A nanobody against a Paenibacillus phosphopantetheine-binding protein

The binder covers a largely acidic surface of a phosphopantetheine-binding protein from Paenibacillus, where carboxylates on loops and helices surround a small hydrophobic patch.

Target sequence: MGKNEILRVLEEIAEFEEEIVLEMDLKNDLEFDSLMYIDLAVKIKKITGREISAFELSNFNKVGDIVEFVGSLQK

Starting nanobody (VHH): EVQLVESGGGLVQAGESLRLSCAASGSVFDIRRMGWYRQPPGKQREGVAAIKADGMLLYAESVKGRFAISKANAKNTVYLQMNSLRPEDTAVYYCKVRMIGSRYWGQGTQVTVSS

Predicted starting complex, target first:
């Protein structure tokens, strides 16, 4: 449930032409920048109720790392 | 093909204001995001502000309360009002327009803020 929702959020923010896969790099493949991390932080707070900064999110490398992280917050 | 034309940059003193504009023309369809990025001297390009198709506004923490982004949908034009400018706002400012599967950058406009 939460994993599917965060993947949809990442797809929305990236607006990538193709399906996003867990091995994709946020910066190199999806061209995430500082504003996209801010957008993501807002959406993670809406999904989980937990605060996380855009700076902390920028330390993740892969789509899968974000999905796993968000999943851990919801247990 | 899409062309972006930025304008409004210049040299100002600290505390003054500037307004940047960026007009998108060409094969422009269903813009999803318009925004401003800047590259300070000797540093990497960083996000400043963006406006999404649903009206959501995004700002870098360093410019919140001083900068305001807006758009004129009928003209495919995005604006950045920059108030209370500081020397650290000195940078080349770039417009970016994002559509599904594509993104375009402007050529950049210099903003220089002297103390």
């Amino acid at each position: 449930m939460g994993k599917n929702e965060i993947l949809r959020v990442l797809e929305e923010i990236a607006e990538f032409e193709e399906e996003i896969v867990l091995e994709m790099d946020l910066k190199n493949d999806l061209e995430f920048d500082s504003l996209m991390y801010i957008d993501l932080a807002v959406k993670i707070k809406k999904i989980t109720g937990r605060e996380i900064s855009a700076f902390e999110l920028s330390n993740f490398n892969k789509v899968g790392d974000i999905v796993e992280f968000v999943g851990s917050l919801q247990k | 093909e899409v062309q972006l034309v930025e304008s409004g940059g210049g040299l100002v003193q600290a505390g003054e204001s500037l307004r940047l504009s960026c007009a998108a023309s060409g094969s422009v369809f269903d813009i999803r995001r318009m925004g401003w990025y800047r590259q300070p001297p000797g540093k990497q390009r960083e996000g400043v502000a963006a406006i999404k198709a649903d009206g959501m506004l995004l700002y870098a923490e360093s410019v919140k309360g001083r900068f305001a982004i807006s758009k004129a949908n009928a003209k495919n034009t995005v604006y950045l009002q920059m108030n209370s400018l500081r020397p650290e706002d000195t940078a080349v400012y770039y417009c970016k327009v994002r559509m599904i599967g594509s993104r375009y950058w402007g050529q950049g406009t210099q903003v220089t803020v002297s103390s």

Residues are numbered sequentially along each chain, not by an antibody scheme. All structures and binding outcomes here are computed, not measured.

At the start, the binder's R32, R33, K52, K96 and R103 form salt bridges with the target's E15, D39, D39, D33 and E31, respectively. The binder's Y37 and L58 rest on target L35, and its M56 on target V42. Each step mutates the working design, meaning the best so far, and is judged against it. Mutations always refer to the binder.

1. The predicted effect of M56E, in CDR2, on binding is neutral. Methionine lies against target V42, whereas glutamate forms a salt bridge with target K43 and sits near the like-charged D39. Binder R98 also gains a salt bridge with target E15. The gains probably offset the repulsion and the lost packing, and M56 stays.

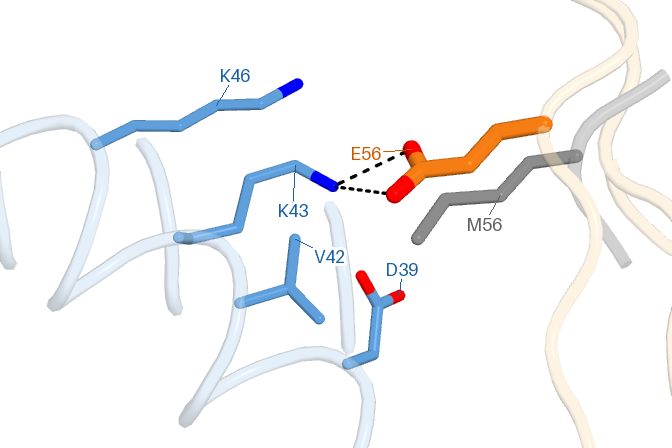
M56E near target D39, V42, K43 and K46, with the old side chain in gray, the new one in orange and target residues in blue. Throughout, dashed lines are the polar contacts of just the one model drawn; the description keeps to bonds found in a majority of the models.

2. In simulations of the complex, the CDR2 variant A53R is predicted to bind about as favorably as the working design. Neither side chain makes steady contact with the target, and binder R32 loses its salt bridge with target E15. The added charge brings no evident benefit in this setting, so it is not kept.

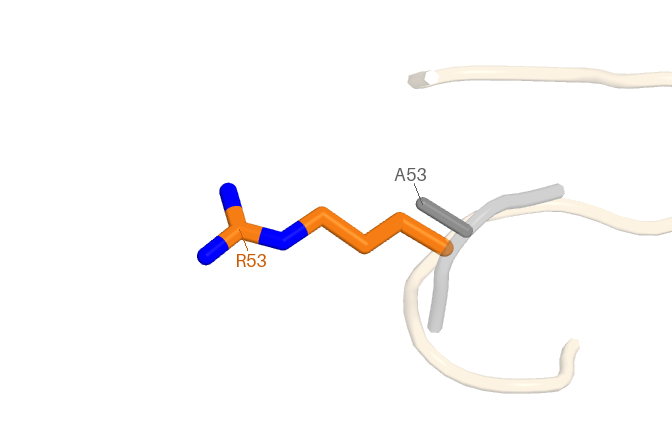
A53R, with no target residue close enough to be drawn.

3. When M56R is introduced, predicted binding is greatly weakened. The methionine that touched target V42 is gone, and no reliable pose emerges. Since glutamate is tolerated here, losing methionine is unlikely to be the whole cause; arginine may be repelled by target K43. Even an acidic surface has local positive charges.

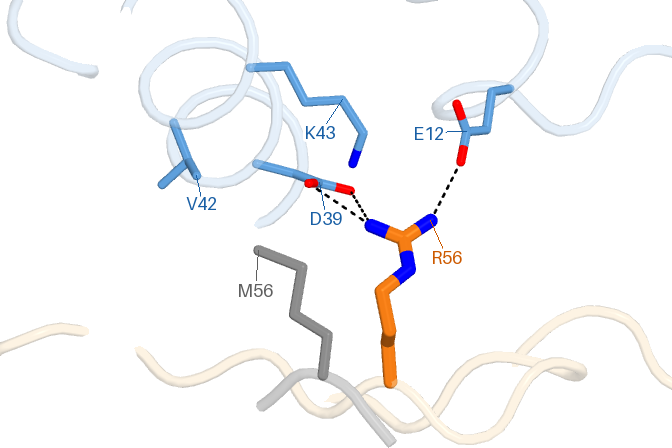
M56R near target E12, D39, V42 and K43.

4. With R32H and R33H in CDR1 and M56Y in CDR2, the target is predicted to be engaged worse than by the working design. Mostly neutral histidines replace the arginines that paired with target E15 and D39, and a rigid ring replaces the methionine on V42. The complex cannot be placed with confidence, and no single mutation can be blamed.

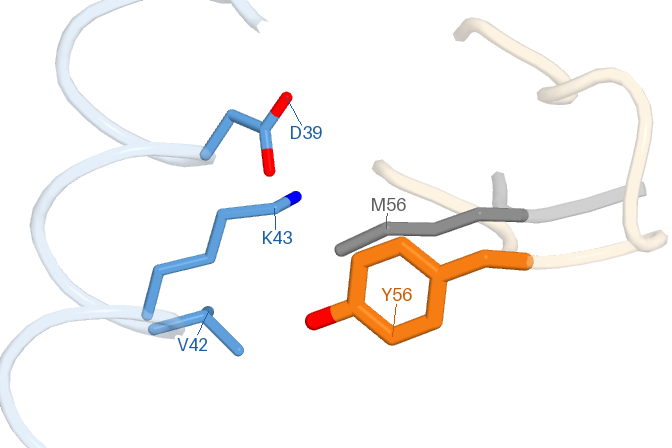
M56Y near target D39, V42 and K43.

5. The computed effect of A50Y, in CDR2, is strongly detrimental. Alanine only grazes target L35, and the tyrosine variant has no dependable pose. A light contact need not mean spare room: the ring probably crowds the spot where binder Y37 and L58 already meet L35.

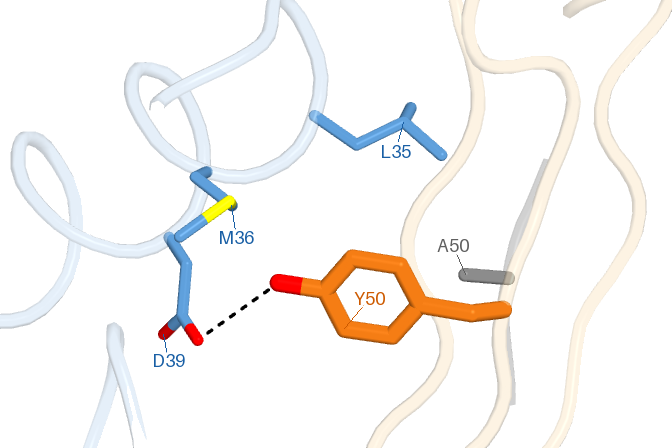
A50Y near target L35, M36 and D39.

6. In simulations, the CDR2 variant Y59R is predicted to bind about as well as the working design. Both side chains just brush target L35 and I38. Elsewhere, binder I100 settles against target E17, while binder D54 comes near the like-charged target E12. Position 59 appears peripheral enough to accept a charge, but the mutation is not kept.

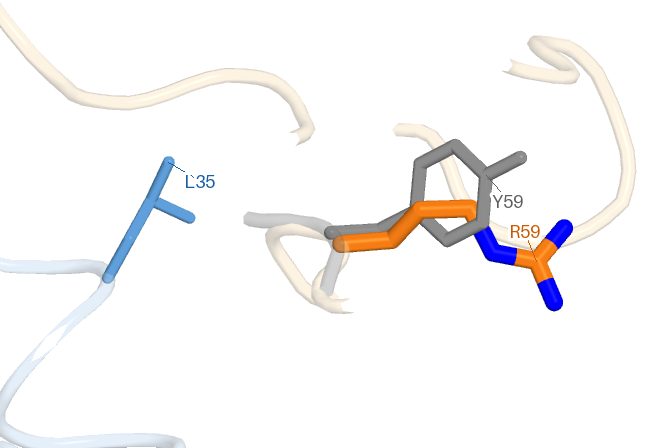
Y59R near target L35.

7. When R32Y is introduced, predicted binding is weakened. Arginine lies against target E15 and forms a salt bridge with it; with tyrosine, the pose is uncertain. The lost charge, the bulky ring or both could be responsible.

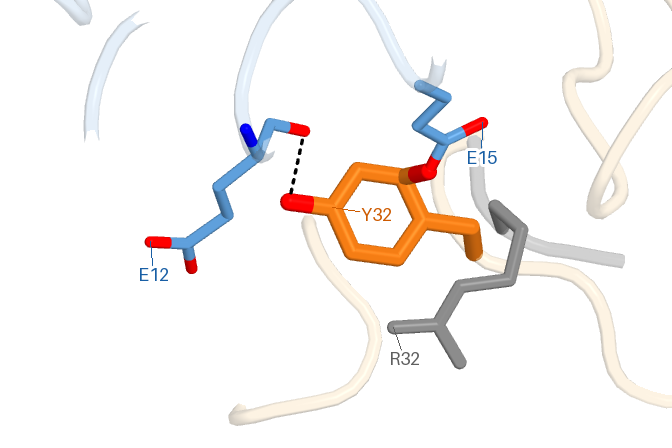
R32Y near target E12 and E15.

8. With R33V, Y59V and the CDR3 mutation I100K in place, the target is predicted to be engaged about as well as before. V33 gives up the salt bridge with target D39, V59 keeps only a glancing contact with I38, and K100 loses isoleucine's light touch on E15. The R33 salt bridge thus looks dispensable, although the mutations could mask one another. None is kept.

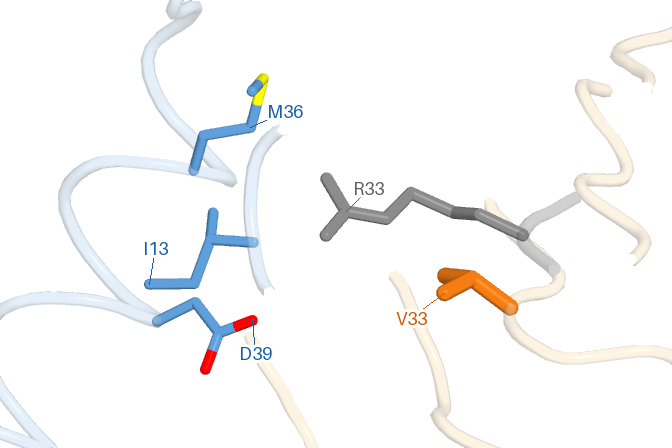
R33V near target I13, M36 and D39.

9. The predicted effect of Y59W, I100F and G101F together is strongly detrimental. The original residues make only light contacts: Y59 with target L35 and I38, I100 with E15, and G101 with E15 and E17. With large aromatics in their place, no reliable pose is found. Crowding is plausible, but its source cannot be isolated.

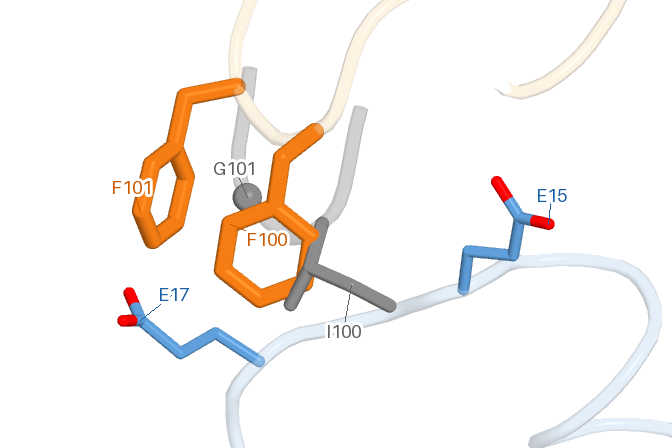
G101F and I100F near target E15 and E17.

10. In simulations, the variant combining A53R with the CDR3 mutations S102R and R103N is predicted to bind more favorably than the working design. Positions 53 and 102 have no steady target contact before or after. At 103, a hydrogen bond to target E31 replaces packing and a salt bridge. Binder R98 gains a hydrogen bond to the backbone of target E15, while binder R33 loses its salt bridge with D39. CDR3 may be seated better, but no one mutation earns the credit, and A53R alone was neutral. All three are carried forward.

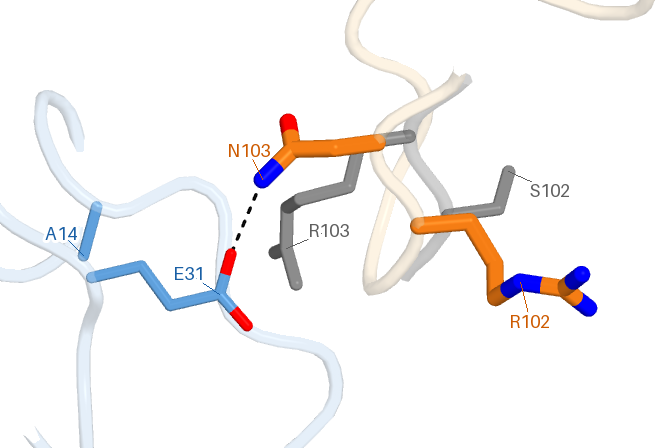
R103N and S102R near target A14 and E31.

11. When R32A is introduced, predicted binding is improved. Alanine still rests on target E15, and binder R53 takes over the salt bridge with it, although binder I100 stops packing there. Shortening residue 32 probably lets R53 reach the carboxylate. Unlike the tyrosine of step 7, alanine is small and has a replacement arginine nearby. R32A joins the working design.

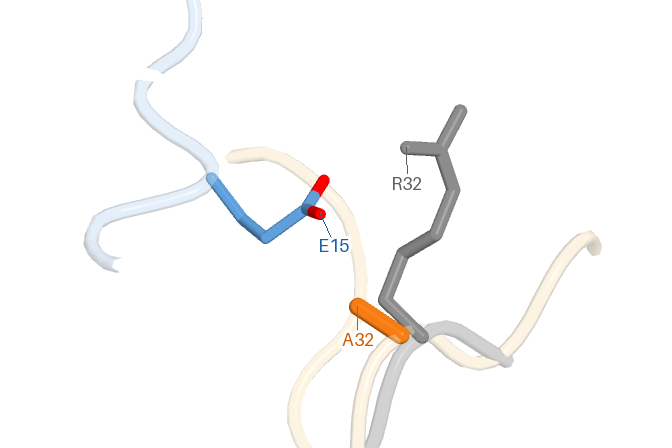
R32A near target E15.

12. With I100P in place, the target is predicted to be engaged far worse. Isoleucine packs against target E17, while proline only skims E15 and E17. Binder A32 also leaves E15, and binder R33 and R98 lose hydrogen bonds to the backbone of target I13 and E15, respectively. Such widespread losses suggest that proline's constrained backbone reshapes CDR3 and disturbs its neighbors.

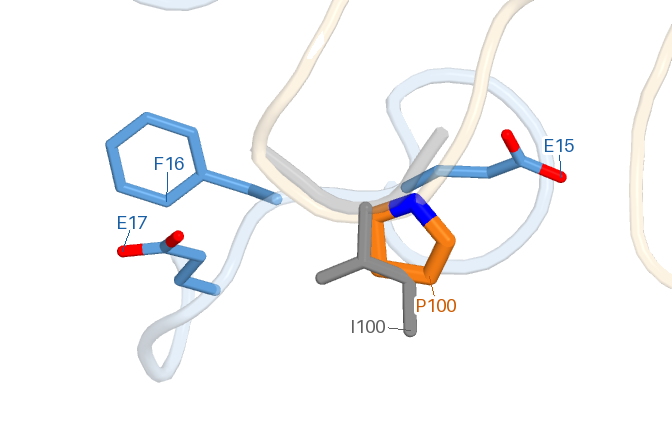
I100P near target E15, F16 and E17.

13. The computed effect of A50Q, L58T and G101A together is strongly detrimental. Before mutation, A50 grazes target L35, L58 lies on L35 and D39, and G101 forms a backbone-to-backbone hydrogen bond with E15. The variant has no trustworthy pose. Polar groups beside L35 or a side chain at 101 could each be costly, and this step cannot separate them.

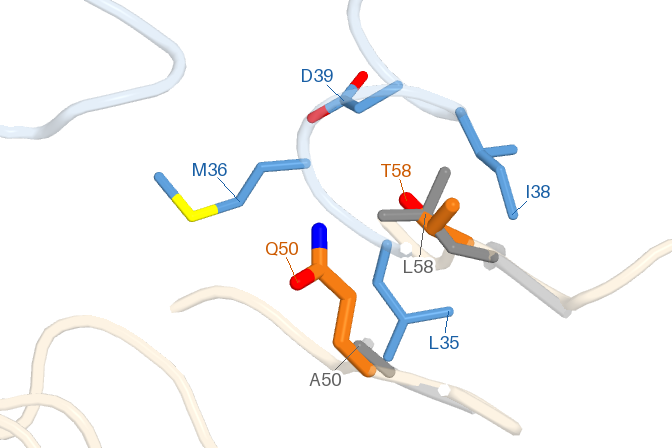
L58T and A50Q near target L35, M36, I38 and D39.

14. In simulations, the CDR2 variant D54R is predicted to bind less favorably than the working design. Aspartate sits near target E12, so reversing its charge might seem helpful, but arginine finds no steady partner. The contacts do not explain the loss, and D54 stays.

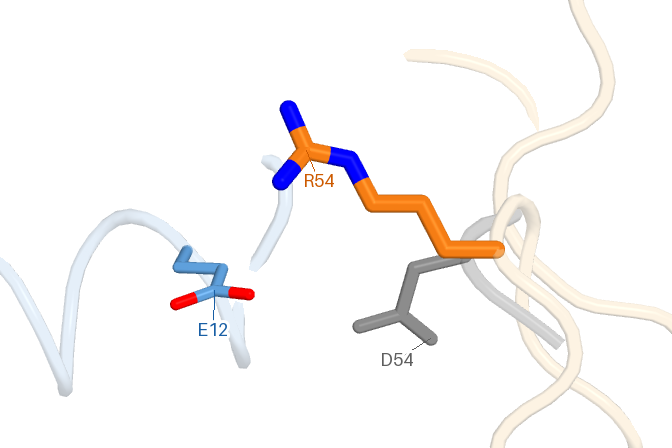
D54R near target E12.

15. When Y59I is introduced, predicted binding is improved. Tyrosine brushes target L35 and I38, and isoleucine brushes only I38. No new contact accounts for the gain; an indirect effect on the neighboring binder L58 is one possibility. Y59I is carried forward.

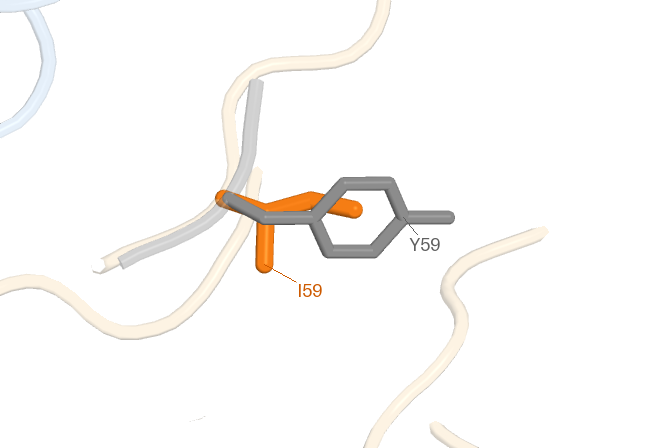
Y59I, with no target residue close enough to be drawn.

16. With G101T in place, the target is predicted to be engaged far worse. Glycine's backbone hydrogen-bonds to that of target E15, and the threonine variant cannot be placed confidently. Glycine permits close approach and unusual backbone angles, either of which a branched side chain could prevent.

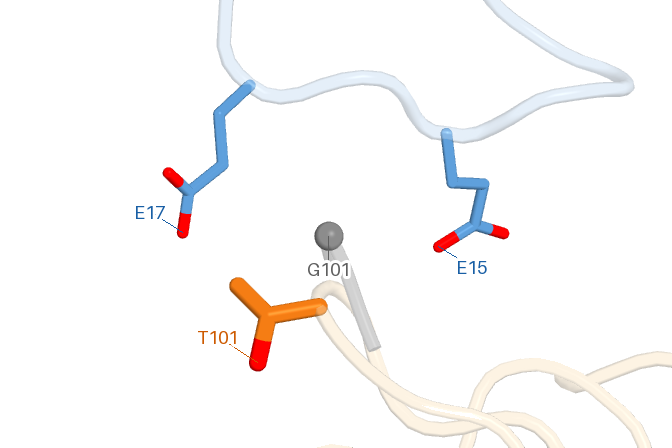
G101T near target E15 and E17.

17. The predicted effect of A32Q, L58F and G101V together is strongly detrimental. Larger residues replace A32 and G101, both against target E15, and L58, on L35 and D39. No dependable pose results. Given step 16, valine at 101 may be enough to explain this, so little can be concluded about the other two.

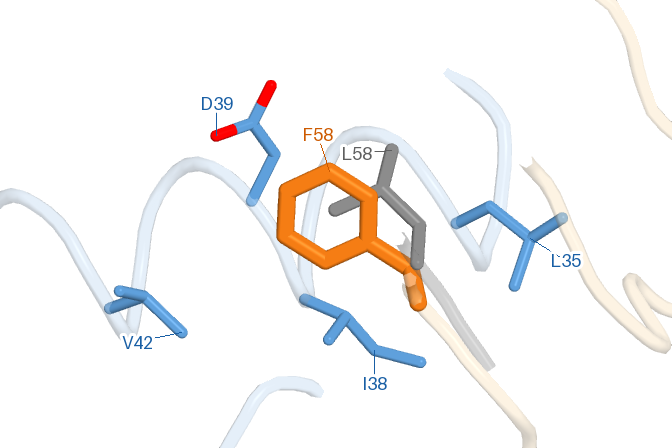
L58F near target L35, I38, D39 and V42.

18. In simulations, the G101A variant is predicted to bind far less favorably than the working design. Adding just a methyl group to the residue that pairs with the backbone of target E15 leaves the pose uncertain. This supports a need for glycine itself, and it could account for step 13 without the other mutations.

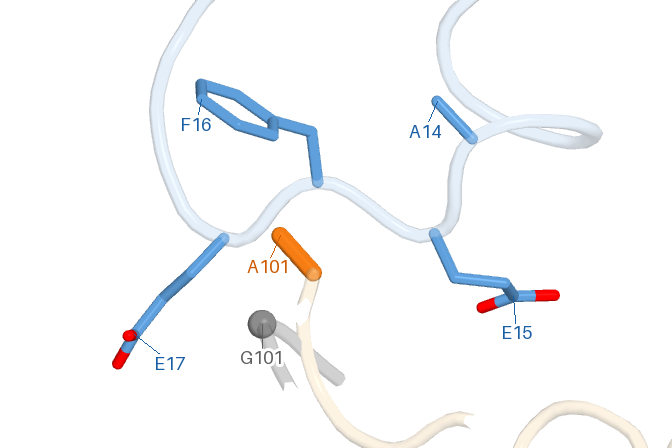
G101A near target A14, E15, F16 and E17.

19. When R53K is introduced, predicted binding is weakened. Arginine forms a salt bridge with target E15, whereas lysine makes no steady contact. The charge is the same, so arginine's longer reach and broad guanidinium group probably matter. R53 stays.

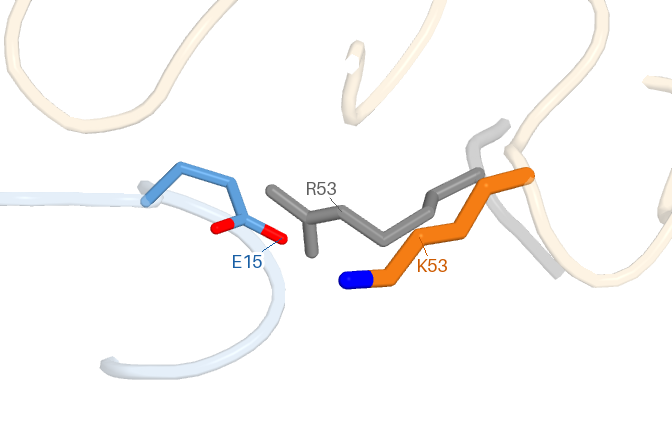
R53K near target E15.

The best design overall is the one from step 15, carrying R32A, A53R, Y59I, S102R and R103N. It is predicted to bind far better than the start, with moderate confidence in the modelled interface.

Final sequence: EVQLVESGGGLVQAGESLRLSCAASGSVFDIARMGWYRQPPGKQREGVAAIKRDGMLLIAESVKGRFAISKANAKNTVYLQMNSLRPEDTAVYYCKVRMIGRNYWGQGTQVTVSS

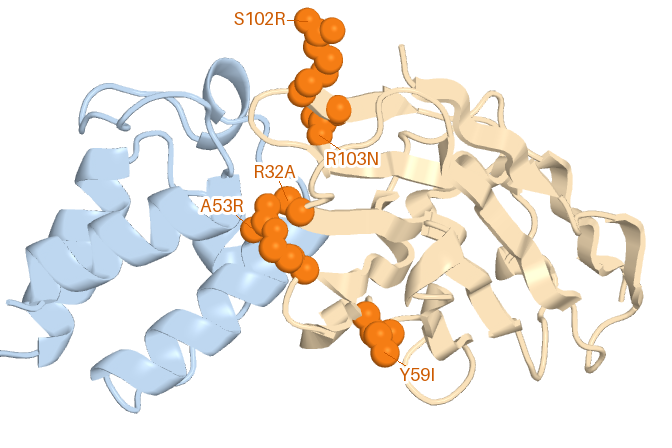
The final complex, with the target in pale blue, the binder in pale orange and side chains that differ from the start as orange spheres.

The predictions favor a close fit around target E15 and its neighbors. On the binder, that means a small residue at 32, arginine at 53 for the salt bridge, and glycine at 101 for backbone pairing. R33 and R98 hydrogen-bond to the target backbone from I13 to E15, and I100 lies on target F16 and E17.

The other acids take polar or basic partners: binder R98 and N103 at target E31, Y37 and K96 at D33, and K52 at D39. Binder Y37 and L58 cover target L35, M56 covers V42, and the G47 backbone hydrogen-bonds to S34. Several of these positions were never varied alone, so their role rests on modelled contacts. Isoleucine is favored at 59, for reasons that remain unclear.

The predictions disfavor any side chain at 101, proline at 100, tyrosine at 32 or 50, lysine at 53, and arginine at 54 or 56. Despite the acidic surface, they do not reward positive charge in general, and favor it most clearly where the side chain can reach a particular carboxylate.